# Nanobody substitutions against a Legionellales ribonuclease P protein

Target, the ribonuclease P protein component from Legionellales: MLDNYCFKRSSRLLNRPSFQAVFQAKKKRFGGCFVIYSQQNQLNHPRIGIILSKKQVRLACDRNRLRRIIRESFRHHRANLPNSDFVLVGLHRMQQLTSKEIVQCIEKQWQYFQKSCVNLP

Starting nanobody (VHH): DVQLVESGGGSVQAGGSLRLSCAASGRTSGDVFRAWFRQAPGKEREFVVAIFGDGDLTSYADSVKGRFTISVDNAKDTVYLQMNSLKPEDTAVYYCAADRVDERYEKVEQYWGLGTQVTVSS

Predicted starting complex, target first:
């Protein structure tokens, strides 16, 4: 519980140098309604950046709701994620799915990254 | 499929300016970013700048910060690179690149243009 409160602000935003490293990384995954990029960071915790453009998700209320859903899913998994920077880019299909379907896609990605962390020597 | 076509290259004296364009054709709804890279003779290709979304996030290499500005025209599906205060070390072939979703194969693919030459003489 204390770790969740401590990491919330520090978990939210990629700065420009960290974003450049994640962008240049070749680790990217198609998530059905989004693309997720990842790169190991030099911190003791993961971070997430969320990009939902007007081109992909037209209504601001939908973008805000989706950001909350994605952040909450990240928060629930962050203790078990590798120390990586993640950038999630929403695709047009995201506004065509229910919240339940979107959560399922996101949860599948977190489970993948958690298994990779556990399986490392 | 997707084609990226760079234009606007040329020769200029140090301190001058050029504006590069990268036009995309084909299916564009799956674009996740557009970027510029450059490669000088005998050197490895290096990152210059990237832009995500409608300009929501941009990232510049340190060597070009304050001199180069990226922008997007979504109506024309074109990305621009304004290059000011050019130096001889900016001489390179400039390449446009994009990551795009290929939904048929459920993957993200990276596409590259053929490049445009920029020459900055002292």

The site spans helical residues of the target, including F19, Q20, F23 and Q24, and strand residues including K28, F30, V35, Y37, I51 and V89. Loops contribute K26, L91 and the stretch from L52 to Q56. The surface thus mixes aromatic and aliphatic side chains with several lysines.

Every structure and binding outcome described here is a computational prediction, not a measurement. Numbering is sequential along each chain and follows no antibody scheme. Each candidate is built from and compared with the baseline, the best design up to that point.

## G30S and F33I

Combining G30S and F33I in CDR1 leaves predicted binding essentially unchanged. Binder I33 lies against target F23 and Y37, as the phenylalanine does, while binder S30 only grazes target Q56. Binder A97, D99 and Q110 also meet target F23, perhaps offsetting the loss of the ring. The starting design remains the baseline.

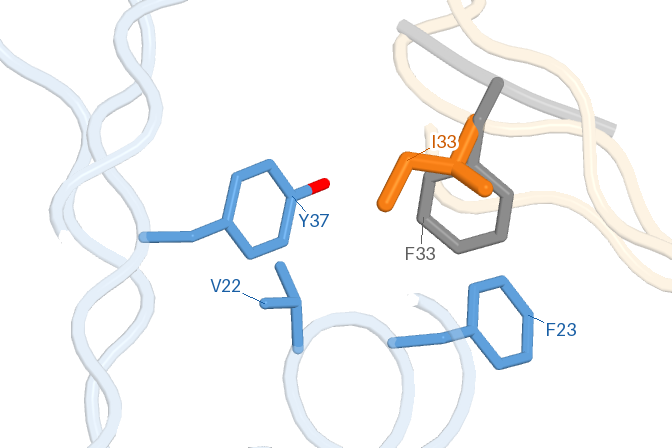
F33I beside target V22, F23 and Y37, with the old side chain gray, the new one orange and target residues blue. Throughout, dashed lines are the polar contacts of just the one model drawn; the description keeps to bonds found in a majority of the models.

## E103Y and E106R

The CDR3 pair E103Y and E106R is predicted to boost binding. Binder E103 has no stable partner, whereas the tyrosine rests against target F30, L91 and R93. Position 106 contacts target F30 as either glutamate or arginine. An aromatic ring suits this largely nonpolar patch, and arginine can stack on a phenylalanine, so either substitution could contribute. Both enter the baseline.

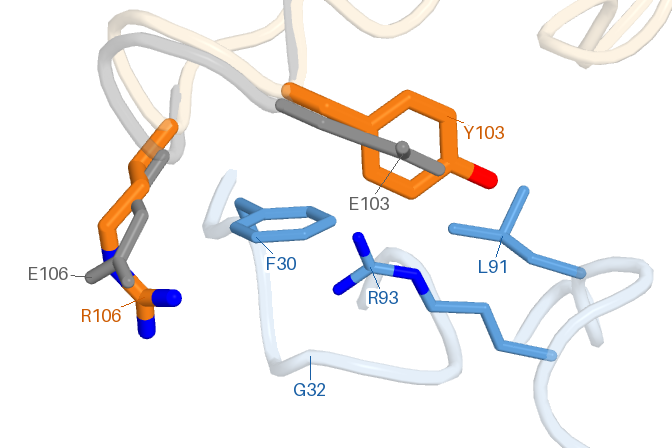
E103Y and E106R with target F30, G32, L91 and R93.

## V108T

The calculation disfavors V108T in CDR3. Binder V108 sits against target K28 and V35, but threonine retains only V35. The two side chains are nearly the same shape, which suggests that the cost comes from replacing a methyl group with a hydroxyl in nonpolar surroundings. Valine stays.

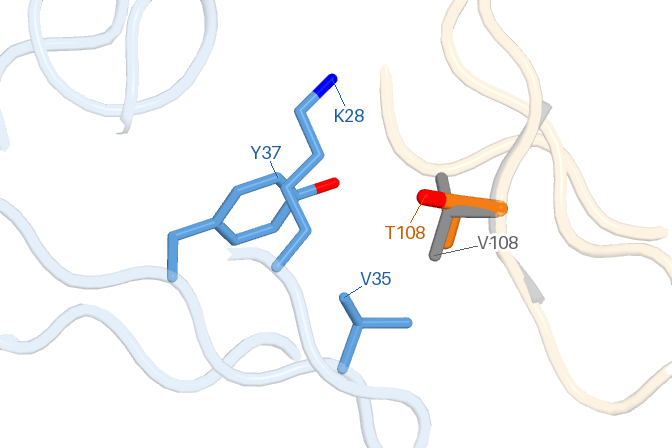
V108T near target K28, V35 and Y37.

## L57F and Y105R

L57F in CDR2, together with Y105R in CDR3, is favored by the calculation. In the baseline, binder L57 contacts target F19, and the larger phenylalanine spans both F19 and I51. Position 105 has no persistent target contact before or after. Fuller coverage of the hydrophobic pair is a plausible explanation, although an indirect effect of binder R105 cannot be excluded. Both substitutions are carried forward.

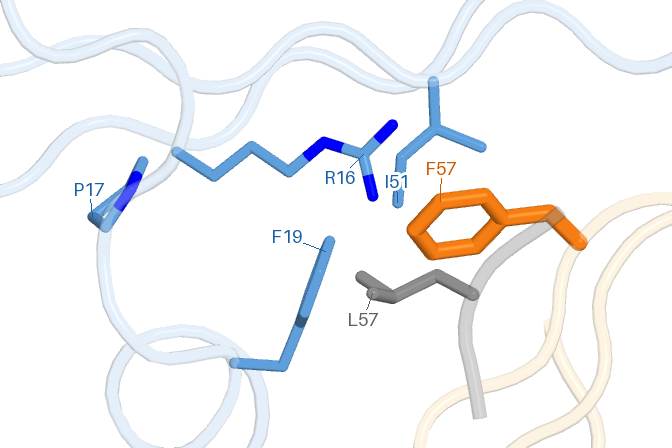
L57F with target R16, P17, F19 and I51.

## G53D and Y103I

Introducing G53D in CDR2 and Y103I in CDR3 is predicted to diminish binding sharply. Binder G53 lightly touches target S53 and K55, and aspartate only brushes K55, forming no salt bridge. Binder I103 loses the tyrosine's contact with target F30. Lost aromatic packing and lost glycine flexibility may both matter, and the baseline is retained.

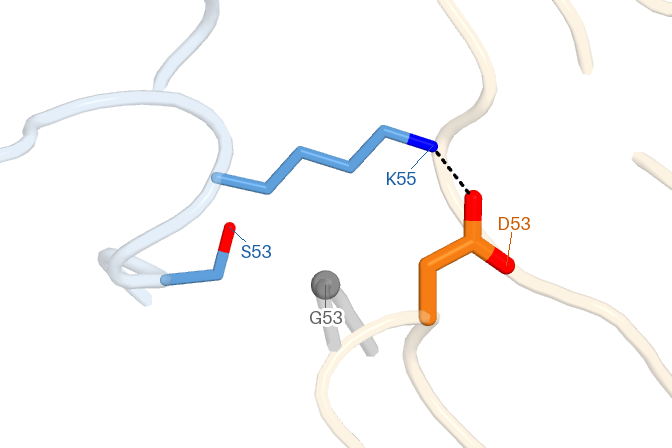
G53D beside target S53 and K55.

## F33Y

F33Y is strongly disfavored by the calculation. The nanobody adopts a different pose, in which position 33 leaves target F23 and Y37 for F30 and L91. Since the substitution adds only a hydroxyl, the original location probably lacks either room or a polar partner for that group. Binder F33 is kept.

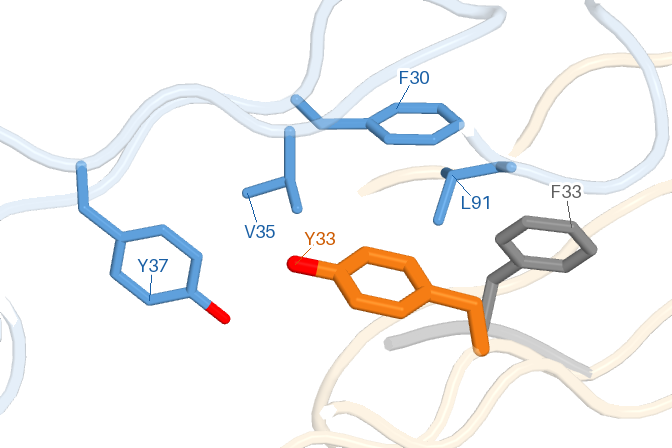
F33Y with target F30, V35, Y37 and L91, the old binder laid onto the new pose.

## V32Y and F57L

A large drop in predicted binding follows V32Y in CDR1 combined with the reversion F57L. Binder V32 contacts target Y37 and V89, while tyrosine shifts to V89 and L91. Binder L57 still reaches target F19 and I51. Elsewhere, binder A35, A50 and F52 gain contacts, but binder F47 separates from target F23. The bulky tyrosine may displace the nanobody, though the smaller leucine could share the cost. Neither is adopted.

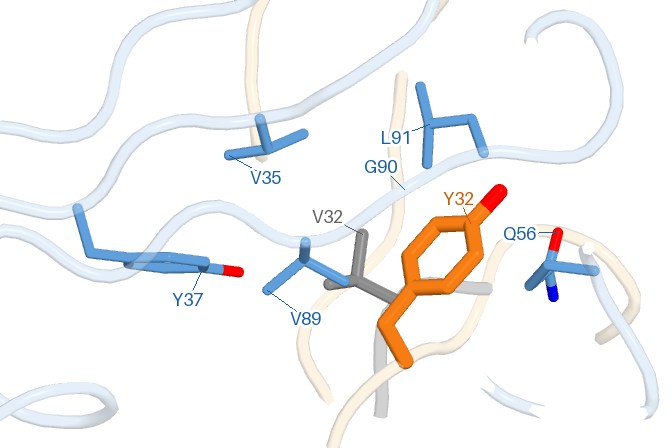
V32Y among target V35, Y37, Q56, V89 and L91.

## F33I and R106E

Pairing F33I with the reversion R106E is predicted to diminish binding. Binder position 33 keeps target F23 and Y37, position 106 keeps target F30, and binder A35 and D99 gain contact with target F23. These contacts do not explain the decline, and the baseline stands.

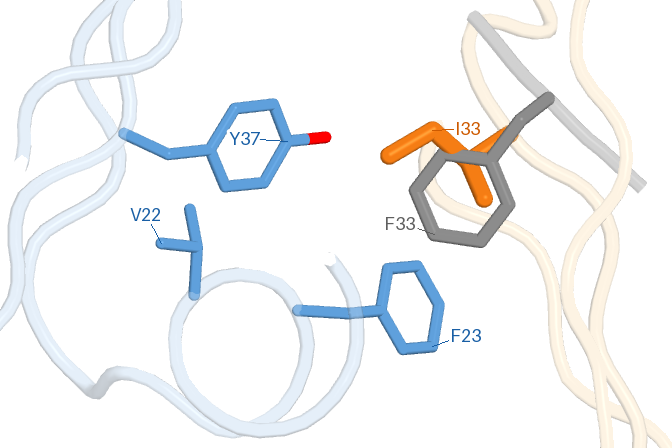
F33I alongside target V22, F23 and Y37.

## G30S and F33I on the updated baseline

On the current baseline, the calculation disfavors G30S with F33I. Binder S30 finds no lasting partner, and I33 again meets target F23 and Y37. Binder A35, A97 and D99 gain contact with target F23, while binder F47 loses it. The same pair is neutral in the starting design, so its effect appears to depend on the rest of the nanobody. It is not carried forward.

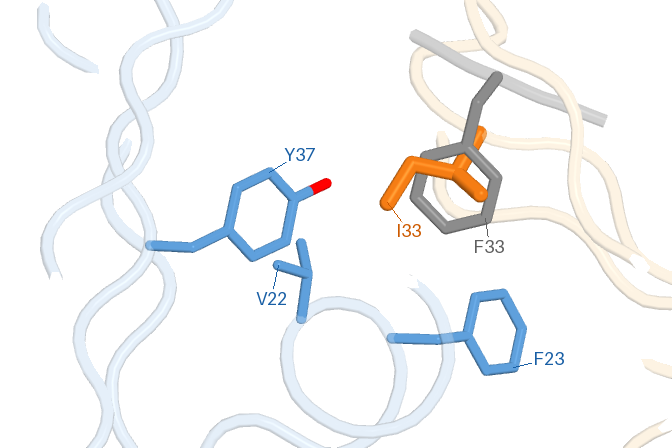
F33I and the neighboring target residues V22, F23 and Y37.

## F57D and Y103L

F57D with Y103L is predicted to diminish binding. Binder D57 loses target F19 and scarcely reaches I51, consistent with a short, charged side chain being ill suited to a hydrophobic patch. Binder L103 preserves the contact with target F30, and binder V32 gains target V35. Position 57 shows the clearer loss, but the two effects are not separated. Both aromatic residues stay.

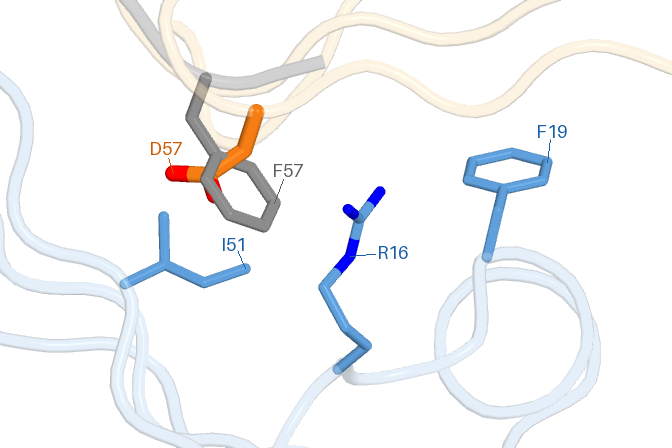
F57D near target R16, F19 and I51.

## V108S

The calculation strongly disfavors V108S. Serine forms a hydrogen bond to target K28 but gives up the valine's packing against K28 and V35. The interface also rearranges: binder V32 loses target Y37 and V89, and binder F47 loses target F23. Binder F33 gains target F19 and I51, and binder D31 hydrogen bonds to target Q56.

Valine is retained. The decline from valine through threonine to serine suggests that nonpolar bulk matters more here than a hydrogen bond.

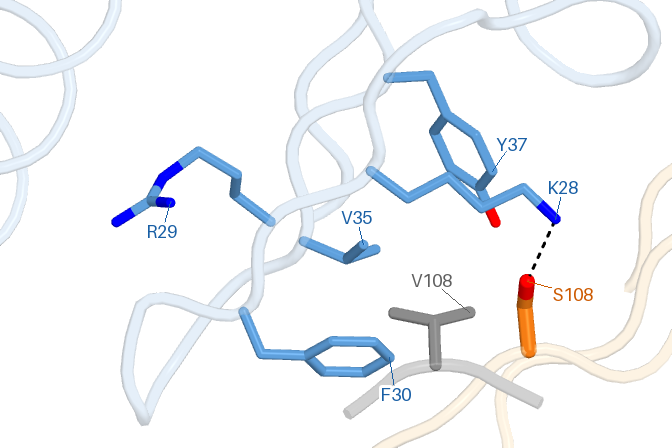
V108S with target K28, F30, V35 and Y37.

## Q110E

Q110E in CDR3 is predicted to boost binding. Binder Q110 makes only marginal contact with target K28, whereas glutamate forms a salt bridge with it. Because the side chain hardly changes in size, the added negative charge is the likely source of the gain. E110 joins the baseline.

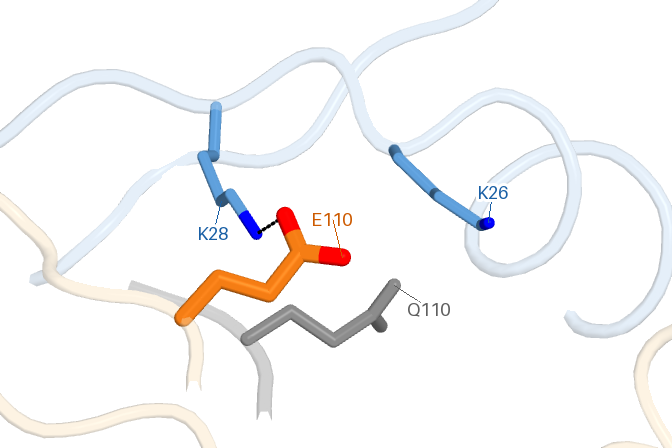
Q110E beside target K26 and K28.

## V32F and F57L

V32F combined with F57L is disfavored by the calculation. Binder F32 keeps the valine's partners, target V35, Y37 and V89, and adds L91. Binder L57 retains target I51 but exchanges F19 for S53. Binder F33 also loses target Y37, and binder D31 loses its backbone hydrogen bond with target Q56.

A ring at position 32 may crowd its neighbors, but both aromatic replacements come with F57L, so neither is shown to be harmful alone. The baseline is unchanged.

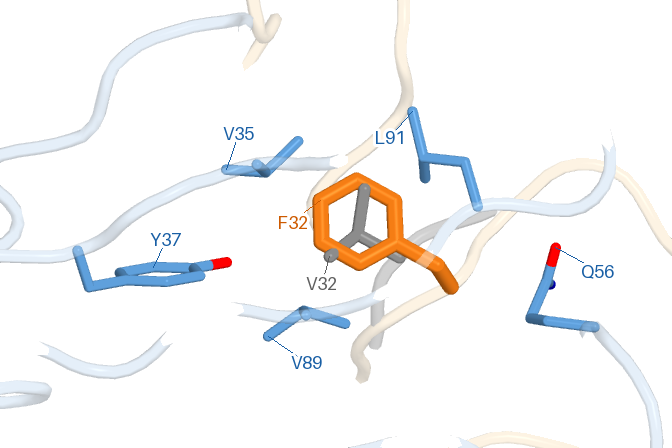
V32F among target V35, Y37, Q56, V89 and L91.

## R106Y

Predicted binding is diminished by R106Y. Tyrosine keeps target F30, contacts target G32 and hydrogen bonds to its backbone, while binder F57 gains target L52 and S53. However, binder F37 loses target K26, and binder R45 and F47 lose their backbone hydrogen bonds with target Q24. Binder K65 also approaches the like-charged target R16. These changes in the framework may outweigh the local gain, and arginine is kept.

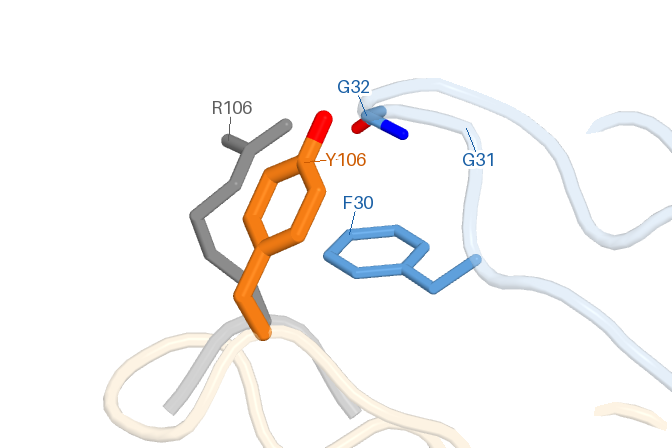
R106Y with target F30, G31 and G32.

## F33M and F57H

F33M with F57H makes no appreciable difference to predicted binding. Binder M33 keeps target F23 and Y37, while binder H57 keeps target I51 but loses F19. Binder S59 gains target F23, and binder K65 nears target R16. Binder V32 loses target Y37, and D31 loses its backbone hydrogen bond with target Q56.

The contacts do not account for this tolerance, although flexible methionine and flat histidine may each partly mimic phenylalanine. The baseline is retained.

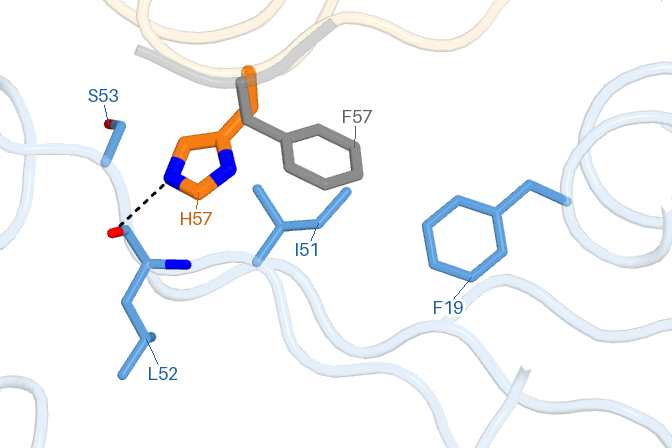
F57H near target F19, I51, L52 and S53.

## E110W

E110W is predicted to diminish binding substantially. The salt bridge with target K28 disappears, and tryptophan only skims target F23 and K28. Binder A50 gains target F23, but binder F37 leaves target K26, and the backbone hydrogen bonds of binder D31 with target Q56 and binder R45 with target Q24 are lost. The large ring apparently disturbs the fit while offering little in place of the charge. Glutamate stays.

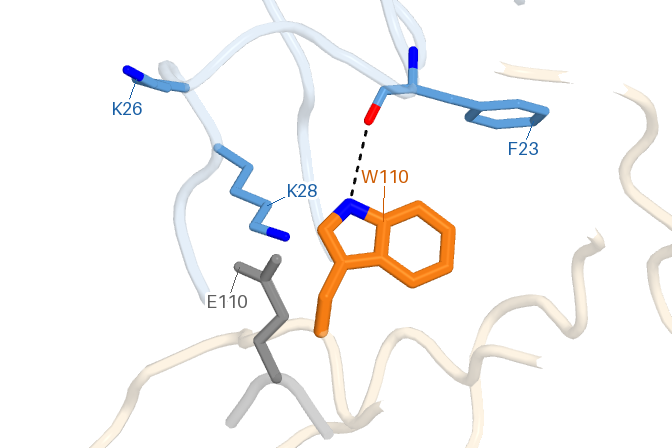
E110W with target F23, K26 and K28.

## G53N

The calculation disfavors G53N. Asparagine loses the glycine's slight contact with target S53 and only brushes K55. Binder A50 gains target F23 and binder D54 gains target K55, but binder F37 parts from target K26. Binder D31 and R45 again lose their backbone hydrogen bonds with target Q56 and Q24, respectively. Together with the G53D candidate, this suggests that CDR2 benefits from the small size or flexibility of glycine, which is retained.

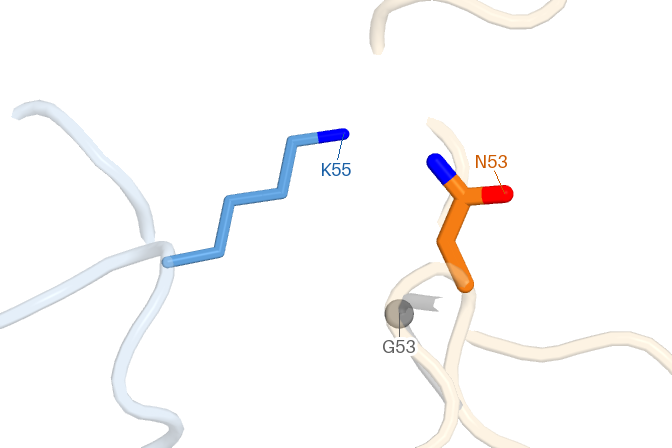
G53N beside target K55, with the old binder laid onto the new pose.

## Final design

The best design carries L57F, E103Y, Y105R, E106R and Q110E. It is strongly favored over the starting nanobody by the calculation, and its interface is predicted with confidence.

Final sequence: DVQLVESGGGSVQAGGSLRLSCAASGRTSGDVFRAWFRQAPGKEREFVVAIFGDGDFTSYADSVKGRFTISVDNAKDTVYLQMNSLKPEDTAVYYCAADRVDYRRRKVEEYWGLGTQVTVSS

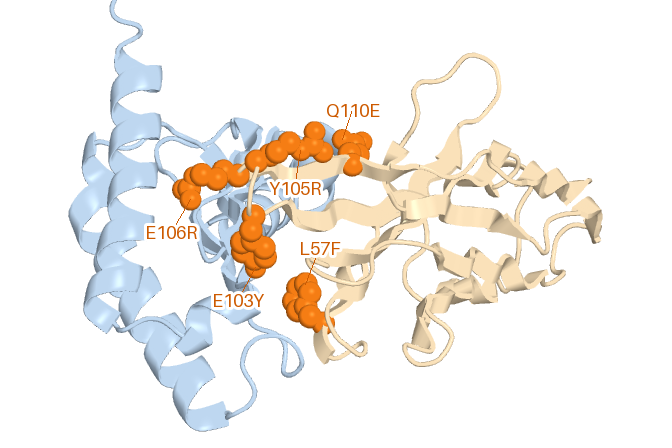
The final complex, with the target pale blue, the binder pale orange and side chains that differ from the start as orange spheres.

## What the predictions favor at this site

The predictions favor a hydrophobic center, with binder V32 on target V35, Y37 and V89, binder F33 on target F23 and Y37, and binder F52 on target F23, I51 and V89. At its margin, target F19 and I51 suit a ring at binder position 57. Phenylalanine is retained at both 33 and 57, although methionine and histidine are tolerated there as a pair.

In CDR3, binder V101, Y103, R106 and V108 gather around target F30, with the tyrosine extending to target L91 and R93. Position 108 favors nonpolar valine over its hydroxyl-bearing counterparts. Target K28 favors acidic partners, forming salt bridges with binder D99 and E110. Binder D31 pairs with target K55, and framework residues including F37, R45 and F47 hold the edge formed by target Q20, Q24 and K26.

The predictions argue against a hydroxyl at binder position 33 or 108, tyrosine at 106, tryptophan at 110 and replacement of glycine 53. Large rings at 32, aspartate at 57 and aliphatic residues at 103 are also suspect, though each appears only in a paired candidate. A new local contact is not enough in itself, as several disfavored candidates gain one while losing packing or backbone hydrogen bonds elsewhere.